# Mutating an antibody Fv against a Planctomycetota DUF559 protein

The target was a DUF559 domain-containing protein from unclassified Planctomycetota.

Target sequence: MIKLLEQYLGSINESIYNKKRPRAEGTELITSVIQTFAKENQFGFEREVFLGLTRKTNDYKGLIDIIIIKPDGTRYAIEIDSSNKKWSLEKLIHAHNIGYVPVWIRWHTKIKIEIPKHINLINLIKGK

Starting Fv, with heavy (HC) and light (LC) chains each numbered sequentially: VH: EVQLLESGGDLIQPGGSLRLSCAASGVTLSDYDMSWVRQAPGKGLEWVSIIDDDGDTYYADSVKGRFTISRDNSKNTLYLQMHSLRAEDTAVYYCARESDYFGMDVWGKGTTVTVSS VL: DIVMTQSPSFLSASVGDRVTITCRASQGDLYYVAWYQQKPGKAPKLLIQAVSTLESGVPSRFSGSGSGTEFTLTISSLQPEDFATYYCQQNLYEPPTFGQGTKVEIK

This is the structural model for those sequences.
């Protein structure tokens, strides 16, 4: 699943870095490609899903950006970030602990941190 | 050179309100996660609040509902609005920049808040 | 909350000594542990971040190591300017938490 998704996302690298576009539109473009990927592979697709982690600091529900569900029942929890976000990493670690396959899609700013052990990285950061 | 400078610390009675400011130079604050960290006299460091680069805000349980972090991008200034102050809020308050490695790599000099009858 | 427990809380040492400070977390795995130095009346100064990454301008006698729940700061040959209080910090899980501090004093 993850390698195939990475191939789908590879086709939009130049599109998400259009300097005349707000960063939110880049995130929406990535989301739309994931939705197409799910549809073409007959996977379940859900947005903004609560997996039970409430943020202690403001009591807001921690929403996972995207859930993908394969026909065999395997569930993927996907976070899309343009910078290093501790809260996204915390949500993905929680998702892993309750049986999801965590995926972190990074774009825009460089990754200068070691990725937590069970998190699968899809790196869309423009290398040059 | 990146510099952070806090101000607004004062002596205040319990139940009072106070606003701290952190003026930044050499850096655009909205590019970074920014934190307030406090240190009570003779004690260790305690994280208080953070505002991320998207403007989302988060608070320690000890201050939730009483303190509000905010940022004015046009003034490149971070704020901590404090209400319902208690004796246990007495501390030096630092603003700090979070690095890409989630360390706090730039600190201000601190501003002192004393809550006493 | 993740409790960071430093050991020792106080340490007397001589110039030239090798000093090791341990930080133990109440749960692991931690990936983003930082170490700070603080002198009286001054703000903390970042020494090490991401367990072992030395901050620019910090002398090479400082090093960090560890994994899981146990992390160390080592000063290979203590200098007069190193007498200070040292703090570890985890900054992955909310809330960010600091150790209680280790004061390094002249023997």
């Amino acid at each position: 699943m993850i390698k195939l998704l990475e191939q789908y996302l590879g086709s939009i690298n130049e599109s998400i870095y259009n300097k005349k576009r707000p960063r939110a539109e880049g995130t929406e473009l990535i989301t739309s490609v994931i939705q197409t990927f799910a549809k073409e592979n007959q996977f379940g697709f859900e947005r903004e899903v609560f997996l039970g982690l409430t943020r202690k600091t403001n009591d807001y529900k921690g929403l996972i950006d995207i859930i993908i569900i394969k026909p065999d029942g395997t569930r993927y929890a996907i976070e899309i970030d343009s910078s290093n976000k501790k809260w996204s990493l915390e949500k993905l670690i929680h998702a892993h602990n309750i049986g999801y396959v965590p995926v972190w899609i990074r774009w825009h700013t460089k990754i200068k941190i070691e990725i937590p052990k069970h998190i699968n990285l899809i790196n869309l950061i423009k290398g040059k | 050179e990146v510099q952070l400078l806090e101000s607004g610390g004062d002596l205040i009675q319990p139940g009072g309100s106070l606003r701290l400011s952190c003026a930044a130079s050499g850096v655009t604050l909205s590019d970074y996660d920014m934190s307030w960290v406090r240190q009570a006299p003779g004690k260790g460091l305690e994280w208080v609040s953070i505002i991320d680069d998207d403007g989302d805000t988060y608070y320690a349980d000890s201050v939730k509902g009483r303190f509000t972090i905010s940022r004015d991008n046009s003034k490149n200034t971070l704020y901590l609005q404090m209400h319902s102050l208690r004796a246990e809020d007495t501390a030096v308050y630092y603003c700090a920049r979070e690095s890409d490695y989630f360390g706090m790599d730039v600190w201000g000099k601190g501003t002192t808040v004393t809550v006493s009858s | 909350d993740i409790v960071m427990t430093q050991s020792p809380s106080f340490l007397s040492a001589s110039v030239g000594d090798r000093v090791t400070i341990t930080c133990r977390a109440s749960q692991g795995d931690l990936y983003y542990v930082a170490w700070y130095q603080q002198k009286p009346g001054k703000a903390p100064k970042l020494l090490i971040q991401a367990v072992s990454t030395l901050e620019s301008g910090v002398p090479s006698r400082f090093s960090g190591s560890g994994s899981g729940t146990e992390f160390t700061l080592t000063i290979s040959s203590l200098q007069p300017e190193d007498f200070a209080t040292y703090y570890c910090q985890q900054n992955l899980y909310e809330p960010p938490t600091f150790g209680q501090g280790t004061k390094v004093e002249i023997k």

All structures and outcomes here were computed, and none was confirmed by experiment.

## 1. HC D52Q, LC Y31E

This mutant was expected to be a much weaker binder than the starting design, which remained the incumbent. HC D52 had only grazed target K85, while the LC Y31 ring lay against target P116 and K117. The mutant could not be placed reliably. Losing that ring may have hurt, but the two mutations were not separated.

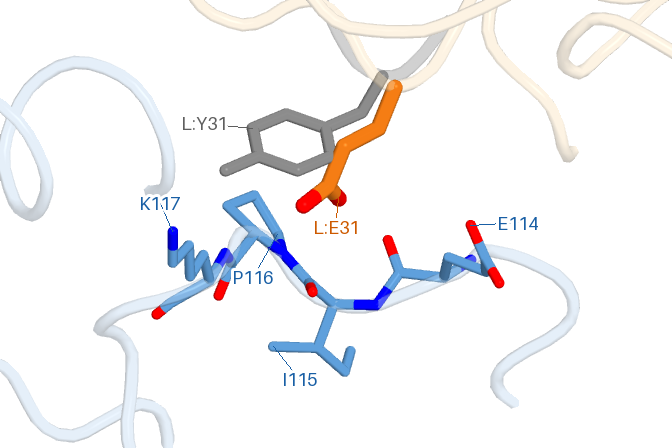
LC Y31E overlaid on the earlier pose near target E114 to K117, with the old side chain gray, the new one orange and target residues blue. Only one of the repeated predictions is pictured each time, with dashes for its possible hydrogen bonds; the text follows the consensus of the predictions, so the two can differ.

## 2. HC D100L, LC N91K

The prediction for this pair was a far weaker binder. HC D100 had formed a salt bridge with target K112, and LC N91 a hydrogen bond with target K86. No dependable pose emerged. Leucine cannot pair with a charge, and the new lysine could have been repelled by K86, so either was a plausible cause.

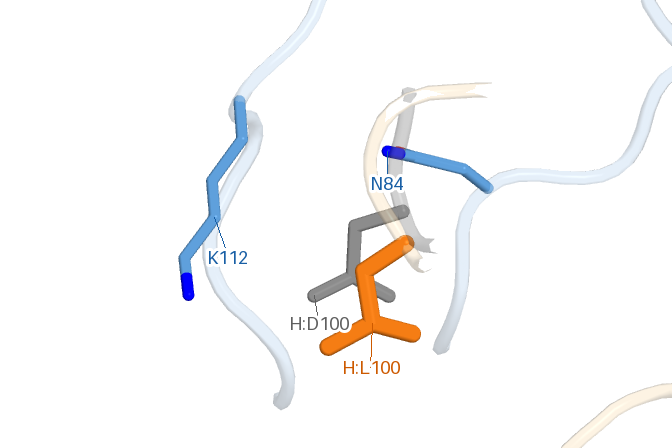
HC D100L overlaid on the earlier pose, with target N84 and K112.

## 3. HC Y101W, LC E55A, LC N91G

Together these were expected to give a much weaker binder, and its position on the target was uncertain. HC Y101 had rested on target K112, whereas LC E55 had no consistent contact. Tryptophan added bulk to CDR-H3 and glycine removed the side chain that bonded to target K86, but neither could be singled out.

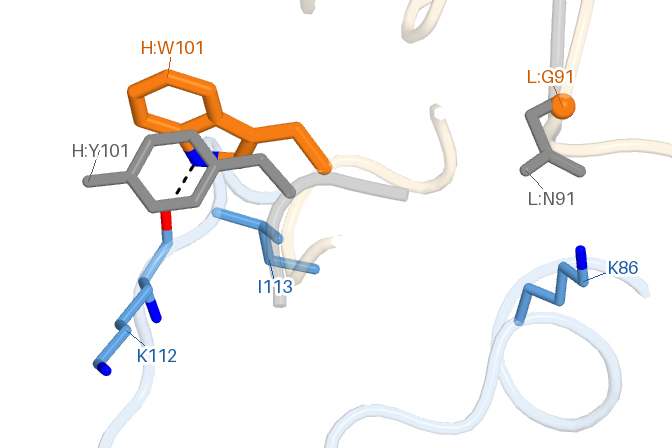
HC Y101W and LC N91G, with target K86, K112 and I113.

## 4. HC T57D

Predicted binding was essentially unchanged, and the incumbent stayed. This CDR-H2 threonine had only brushed target N58, and the aspartate made no lasting contact, which suggested a tolerant position at the edge of the interface.

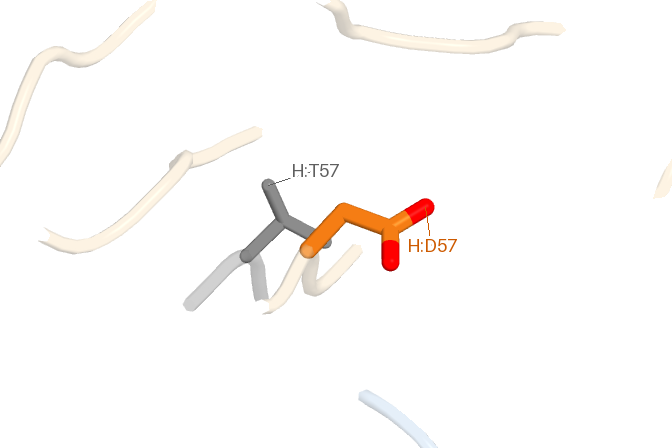
HC T57D, with no target residue close enough to be drawn.

## 5. HC Y58Q, HC Y101Q

With both mutations, the Fv was expected to be a much stronger binder and became the incumbent. HC Q58 kept the tyrosine's contacts with target R55, T57 and N58, though not its hydrogen bond to R55. HC Q101 still touched target K112 and now reached I113, while LC Y31 gained contact with target E114. Slimmer, flexible side chains may have fitted these target loops more easily, but this mutant could not apportion the gain.

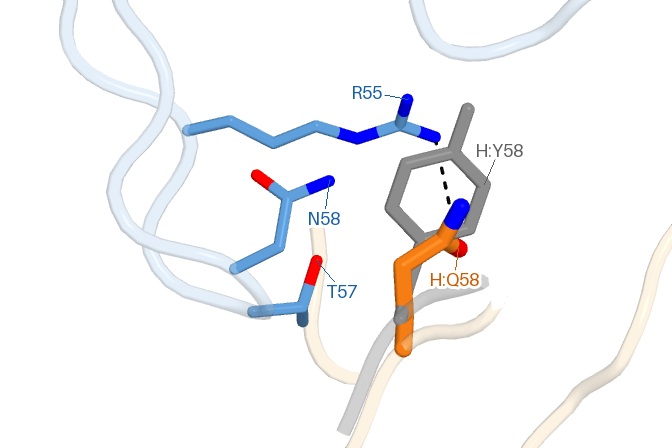
HC Y58Q, with target R55, T57 and N58.

## 6. HC T57D

On the new background, this mutant was expected to bind about as well as the incumbent and was not kept. Threonine and aspartate both merely skimmed target N58, so the added charge apparently had little to act on.

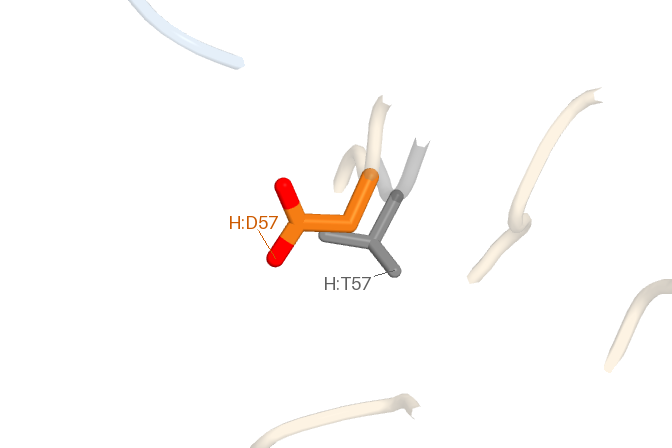
HC T57D, with no target residue near enough to show.

## 7. HC D54W, HC Y59G, LC Y93N

A much weaker binder was predicted for this combination, with no trustworthy pose. HC D54 had paired with target K85, the HC Y59 backbone had bonded to that of target T57, and LC Y93 had covered helix residues E90 and I93 of the target. The mutations removed a charge and two rings, and glycine may also have loosened CDR-H2, leaving several possible causes.

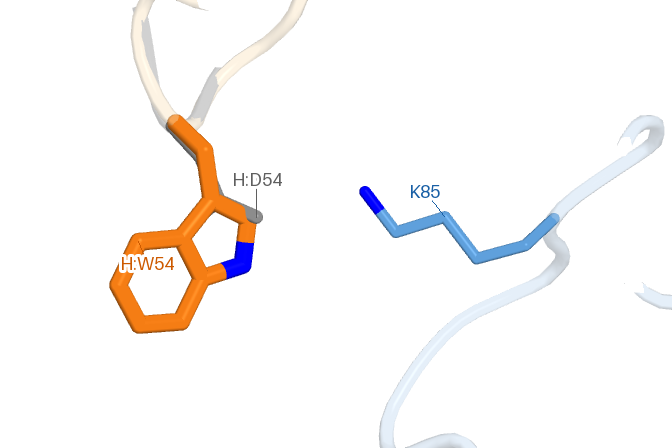
HC D54W overlaid on the earlier pose, with target K85.

## 8. HC D52G, LC Y32F

The mutant was expected to be a weaker binder than the incumbent. HC G52 lost a marginal contact with target K85. LC F32 still lay against target L89 and I113 but, lacking the hydroxyl, lost the hydrogen bond to the target's E114 backbone. HC F102 also lost contact with target I113, although HC D56 gained a salt bridge to target R55. The hydroxyl may have anchored the nearby packing, though the glycine could have contributed too.

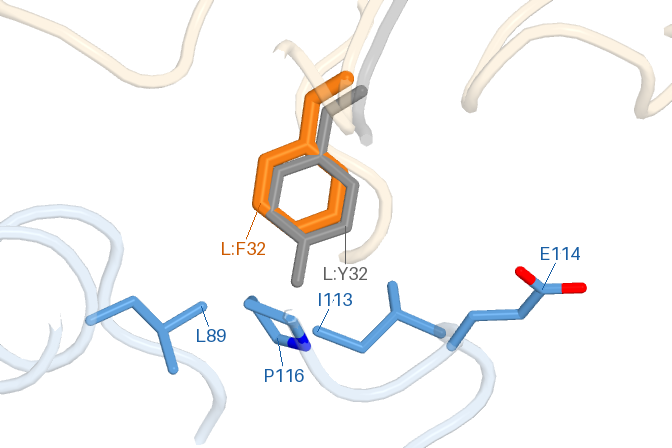
LC Y32F, with target L89, I113, E114 and P116.

## 9. HC D54T, HC Q101M, LC P95G

These three also gave a binder expected to be weaker. HC T54 could not keep the salt bridge to target K85, HC M101 touched target I113 but no longer K112, and LC position 95 stayed at the fringe of target T57. LC E94 lost its salt bridge to target R55 as well. New contacts of HC F102 and LC L92 with target L89 apparently did not compensate.

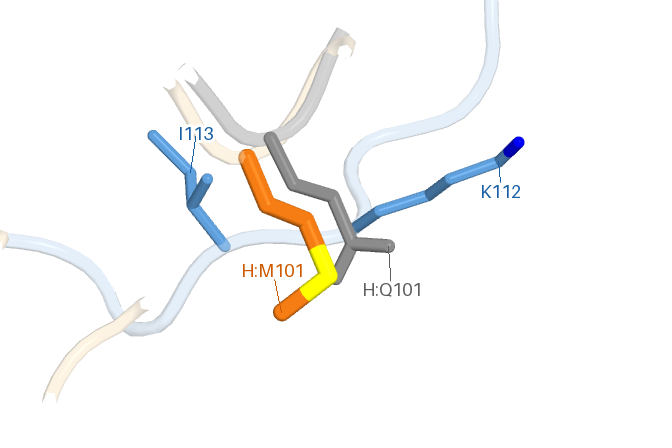
HC Q101M, with target K112 and I113.

## 10. HC T57D, HC Q101Y, LC E94T

This mutant was expected to be a stronger binder, and all three mutations passed into the new incumbent. LC E94 had formed a salt bridge with target R55 but also sat close to the like charge of target E90. Threonine gave up the bridge, stayed against target R55 and T57, and added a hydrogen bond to E90, plausibly turning a repulsion into an attraction.

Meanwhile, the HC D57 backbone bonded to target N58, and HC Y101 bonded to the target's K112 backbone. This mutant alone could not show which mutation mattered.

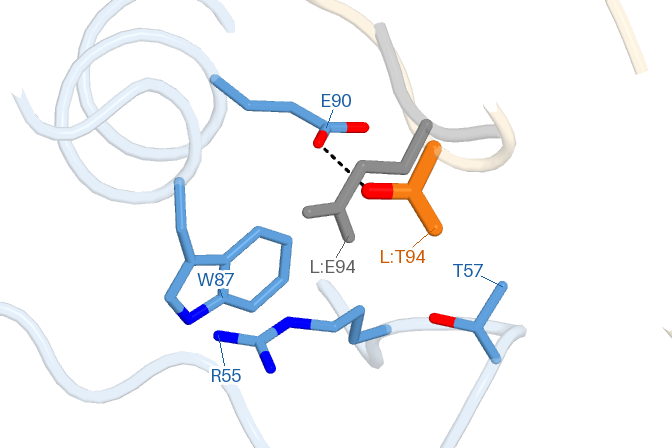
LC E94T, with target R55, T57, W87 and E90.

## 11. LC T94E

Restoring the glutamate was expected to make a far weaker binder, so threonine stayed. The salt bridge to target R55 returned, but the hydrogen bonds to target E90 and the contact with target T57 disappeared. HC D57 and Q58 also lost their hold on target N58. This single reversal showed that the prediction favored threonine here, probably because a small neutral side chain could sit between R55 and E90 without being repelled by either.

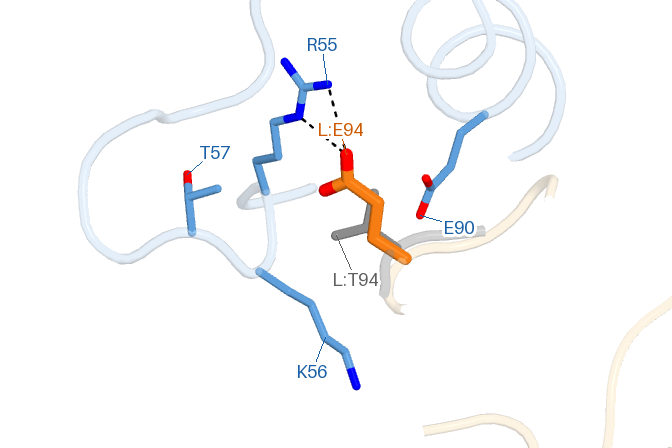
LC T94E, with target R55, K56, T57 and E90.

## 12. LC N91V

A weaker binder was expected from this mutation. The asparagine had hydrogen bonded to target K86, whereas valine could do so only through its backbone. New contacts elsewhere, including a salt bridge from HC D61 to target K56, did not offset the change. The lysine seemed to prefer a polar, uncharged side chain here, consistent with the earlier lysine and glycine mutants.

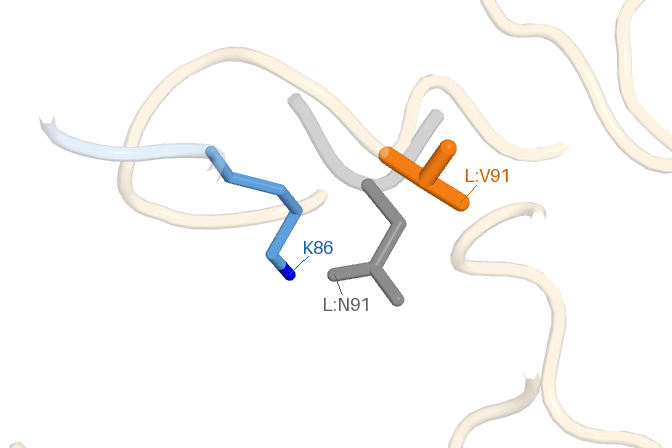
LC N91V, with target K86.

## 13. HC Y101Q

Returning to glutamine gave a binder expected to be stronger, and this became the incumbent. HC Q101 kept the contacts with target K112 and I113 but lost the tyrosine's hydrogen bond to the K112 backbone, so the contacts did not explain the gain. The result did suggest that glutamine had helped in mutant 5, and that mutant 10 had improved despite its tyrosine.

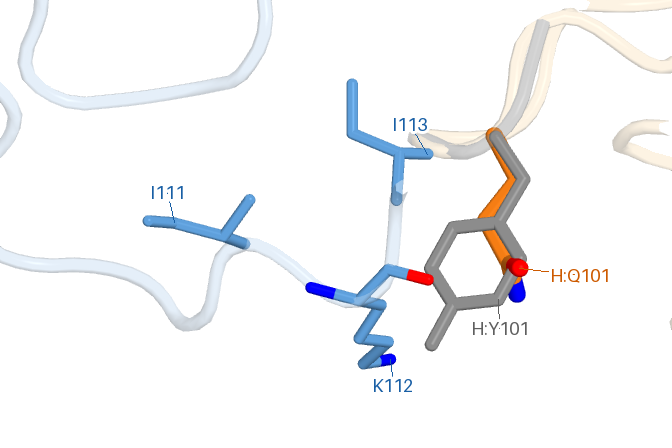
HC Y101Q, with target I111, K112 and I113.

## 14. LC Y32L

On its own, this mutation was expected to produce a much weaker binder. The tyrosine had lain against target L89, I113 and P116 and bonded to the E114 backbone, while leucine only grazed target K86 and I113. The pose shifted: CDR-H2 aspartates gained bonds to target S83 and K85, but HC E98 lost its salt bridge to target K86 and HC D100 its bond to target N84. The ring and hydroxyl together probably helped seat the whole Fv.

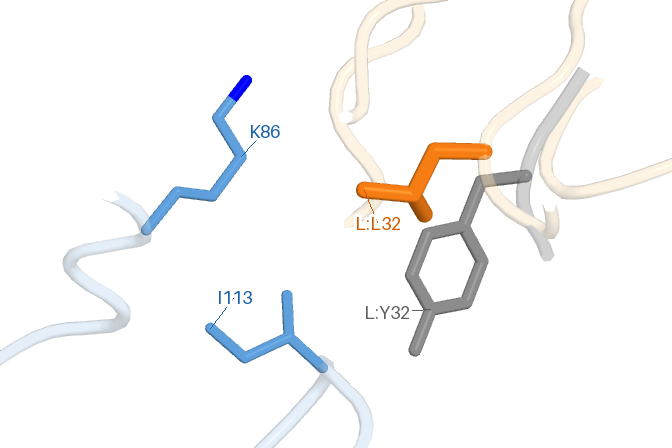
LC Y32L, with the old binder overlaid on the new pose beside target K86 and I113.

## 15. HC D100N, LC Y31G, LC Y93V

The expectation here was a far weaker binder, with no reliable placement. Asparagine removed the charge that HC D100 had paired with target K112. LC Y31 had touched target I93, P116 and K117, and LC Y93 target E90 and I93, surfaces that glycine and valine would struggle to cover. The individual costs remained unknown.

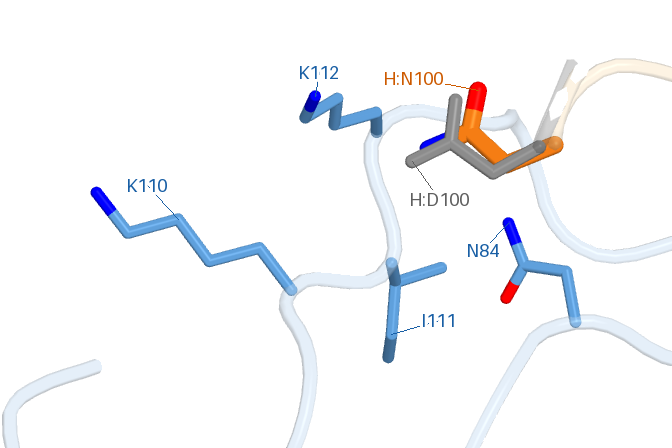
HC D100N overlaid on the earlier pose, with target N84, K110, I111 and K112.

## 16. HC E98D, HC F102Q, LC Y32F

This Fv was expected to be a much weaker binder, and its pose was unresolved. HC E98 had formed a salt bridge with target K86, which a shorter aspartate might not reach. HC F102 had nestled among target N84, K85, K86, L89 and I113, a partly hydrophobic site likely to suit glutamine poorly. LC F32 again lacked the hydroxyl that bonded to the target's E114 backbone. Any of these could have contributed.

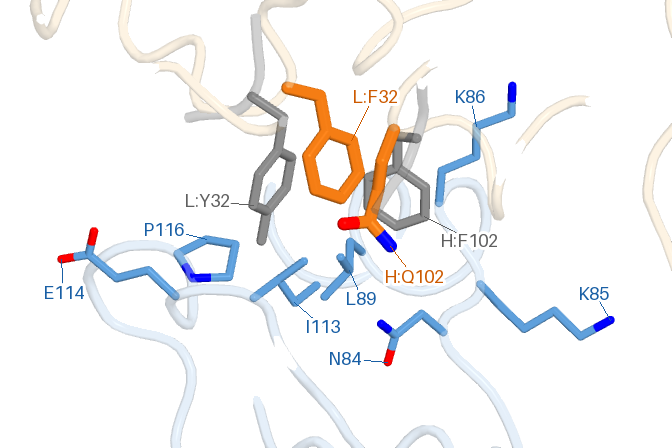
HC F102Q and LC Y32F overlaid on the earlier pose, with target residues including K86, L89, I113 and E114.

## 17. HC Y59L, LC N91R

A far weaker binder was predicted, again without a credible pose. HC Y59 had bonded to target T57 through its backbone, which leucine could in principle still do. LC R91 replaced the hydrogen-bond partner of target K86 with a bulky positive charge. That made arginine the likelier cause, though it was not tested alone.

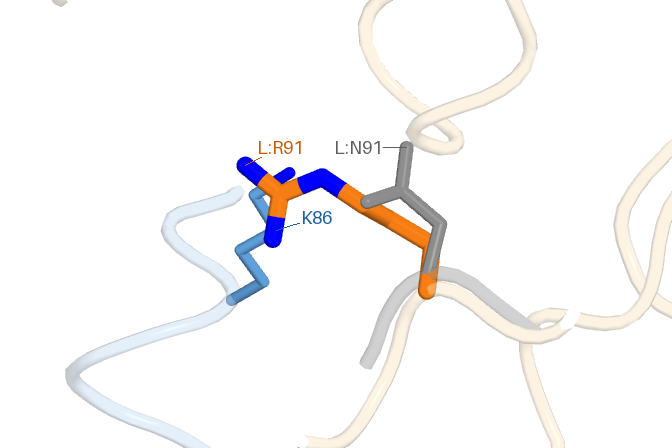
LC N91R overlaid on the earlier pose, with target K86.

## The best design and what the target wants

Mutant 13 was the best overall, carrying HC T57D, HC Y58Q, HC Y101Q and LC E94T. It had a confidently modelled interface and was expected to be a much stronger binder than the starting design.

Final sequence: VH: EVQLLESGGDLIQPGGSLRLSCAASGVTLSDYDMSWVRQAPGKGLEWVSIIDDDGDDQYADSVKGRFTISRDNSKNTLYLQMHSLRAEDTAVYYCARESDQFGMDVWGKGTTVTVSS VL: DIVMTQSPSFLSASVGDRVTITCRASQGDLYYVAWYQQKPGKAPKLLIQAVSTLESGVPSRFSGSGSGTEFTLTISSLQPEDFATYYCQQNLYTPPTFGQGTKVEIK

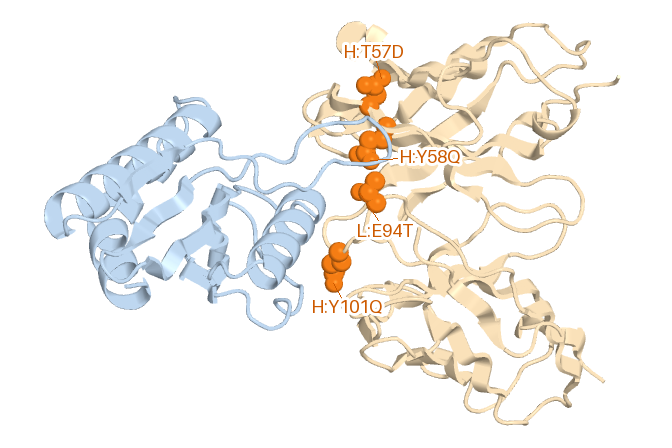
The whole final complex, with the target pale blue, the binder pale orange and side chains differing from the start as orange spheres.

The predictions favored aromatic cover over the target's L89, I93, I113 and P116. The clearest case was tyrosine at LC 32, which also bonded to the target's E114 backbone. HC F102, LC Y31 and LC Y93 completed this surface, although they were only ever mutated in combination.

The favored designs met target K85, K86 and K112 with the acids HC D53, E98 and D100, respectively, and gave K86 a neutral hydrogen-bond partner in LC N91. Between target R55 and E90, the predictions preferred a small, neutral threonine at LC 94. Glutamine beat tyrosine at HC 101, beside target K112 and I113, and was at least compatible with the target's R55 to N58 loop at HC 58. HC 57 accepted threonine or aspartate.

The predictions argued against glutamate at LC 94, leucine at LC 32 and valine at LC 91. Less directly, they disfavored a positive charge at LC 91, removing the LC Y32 hydroxyl, and stripping away the other rings or the lysine-facing acids at HC 98 and 100.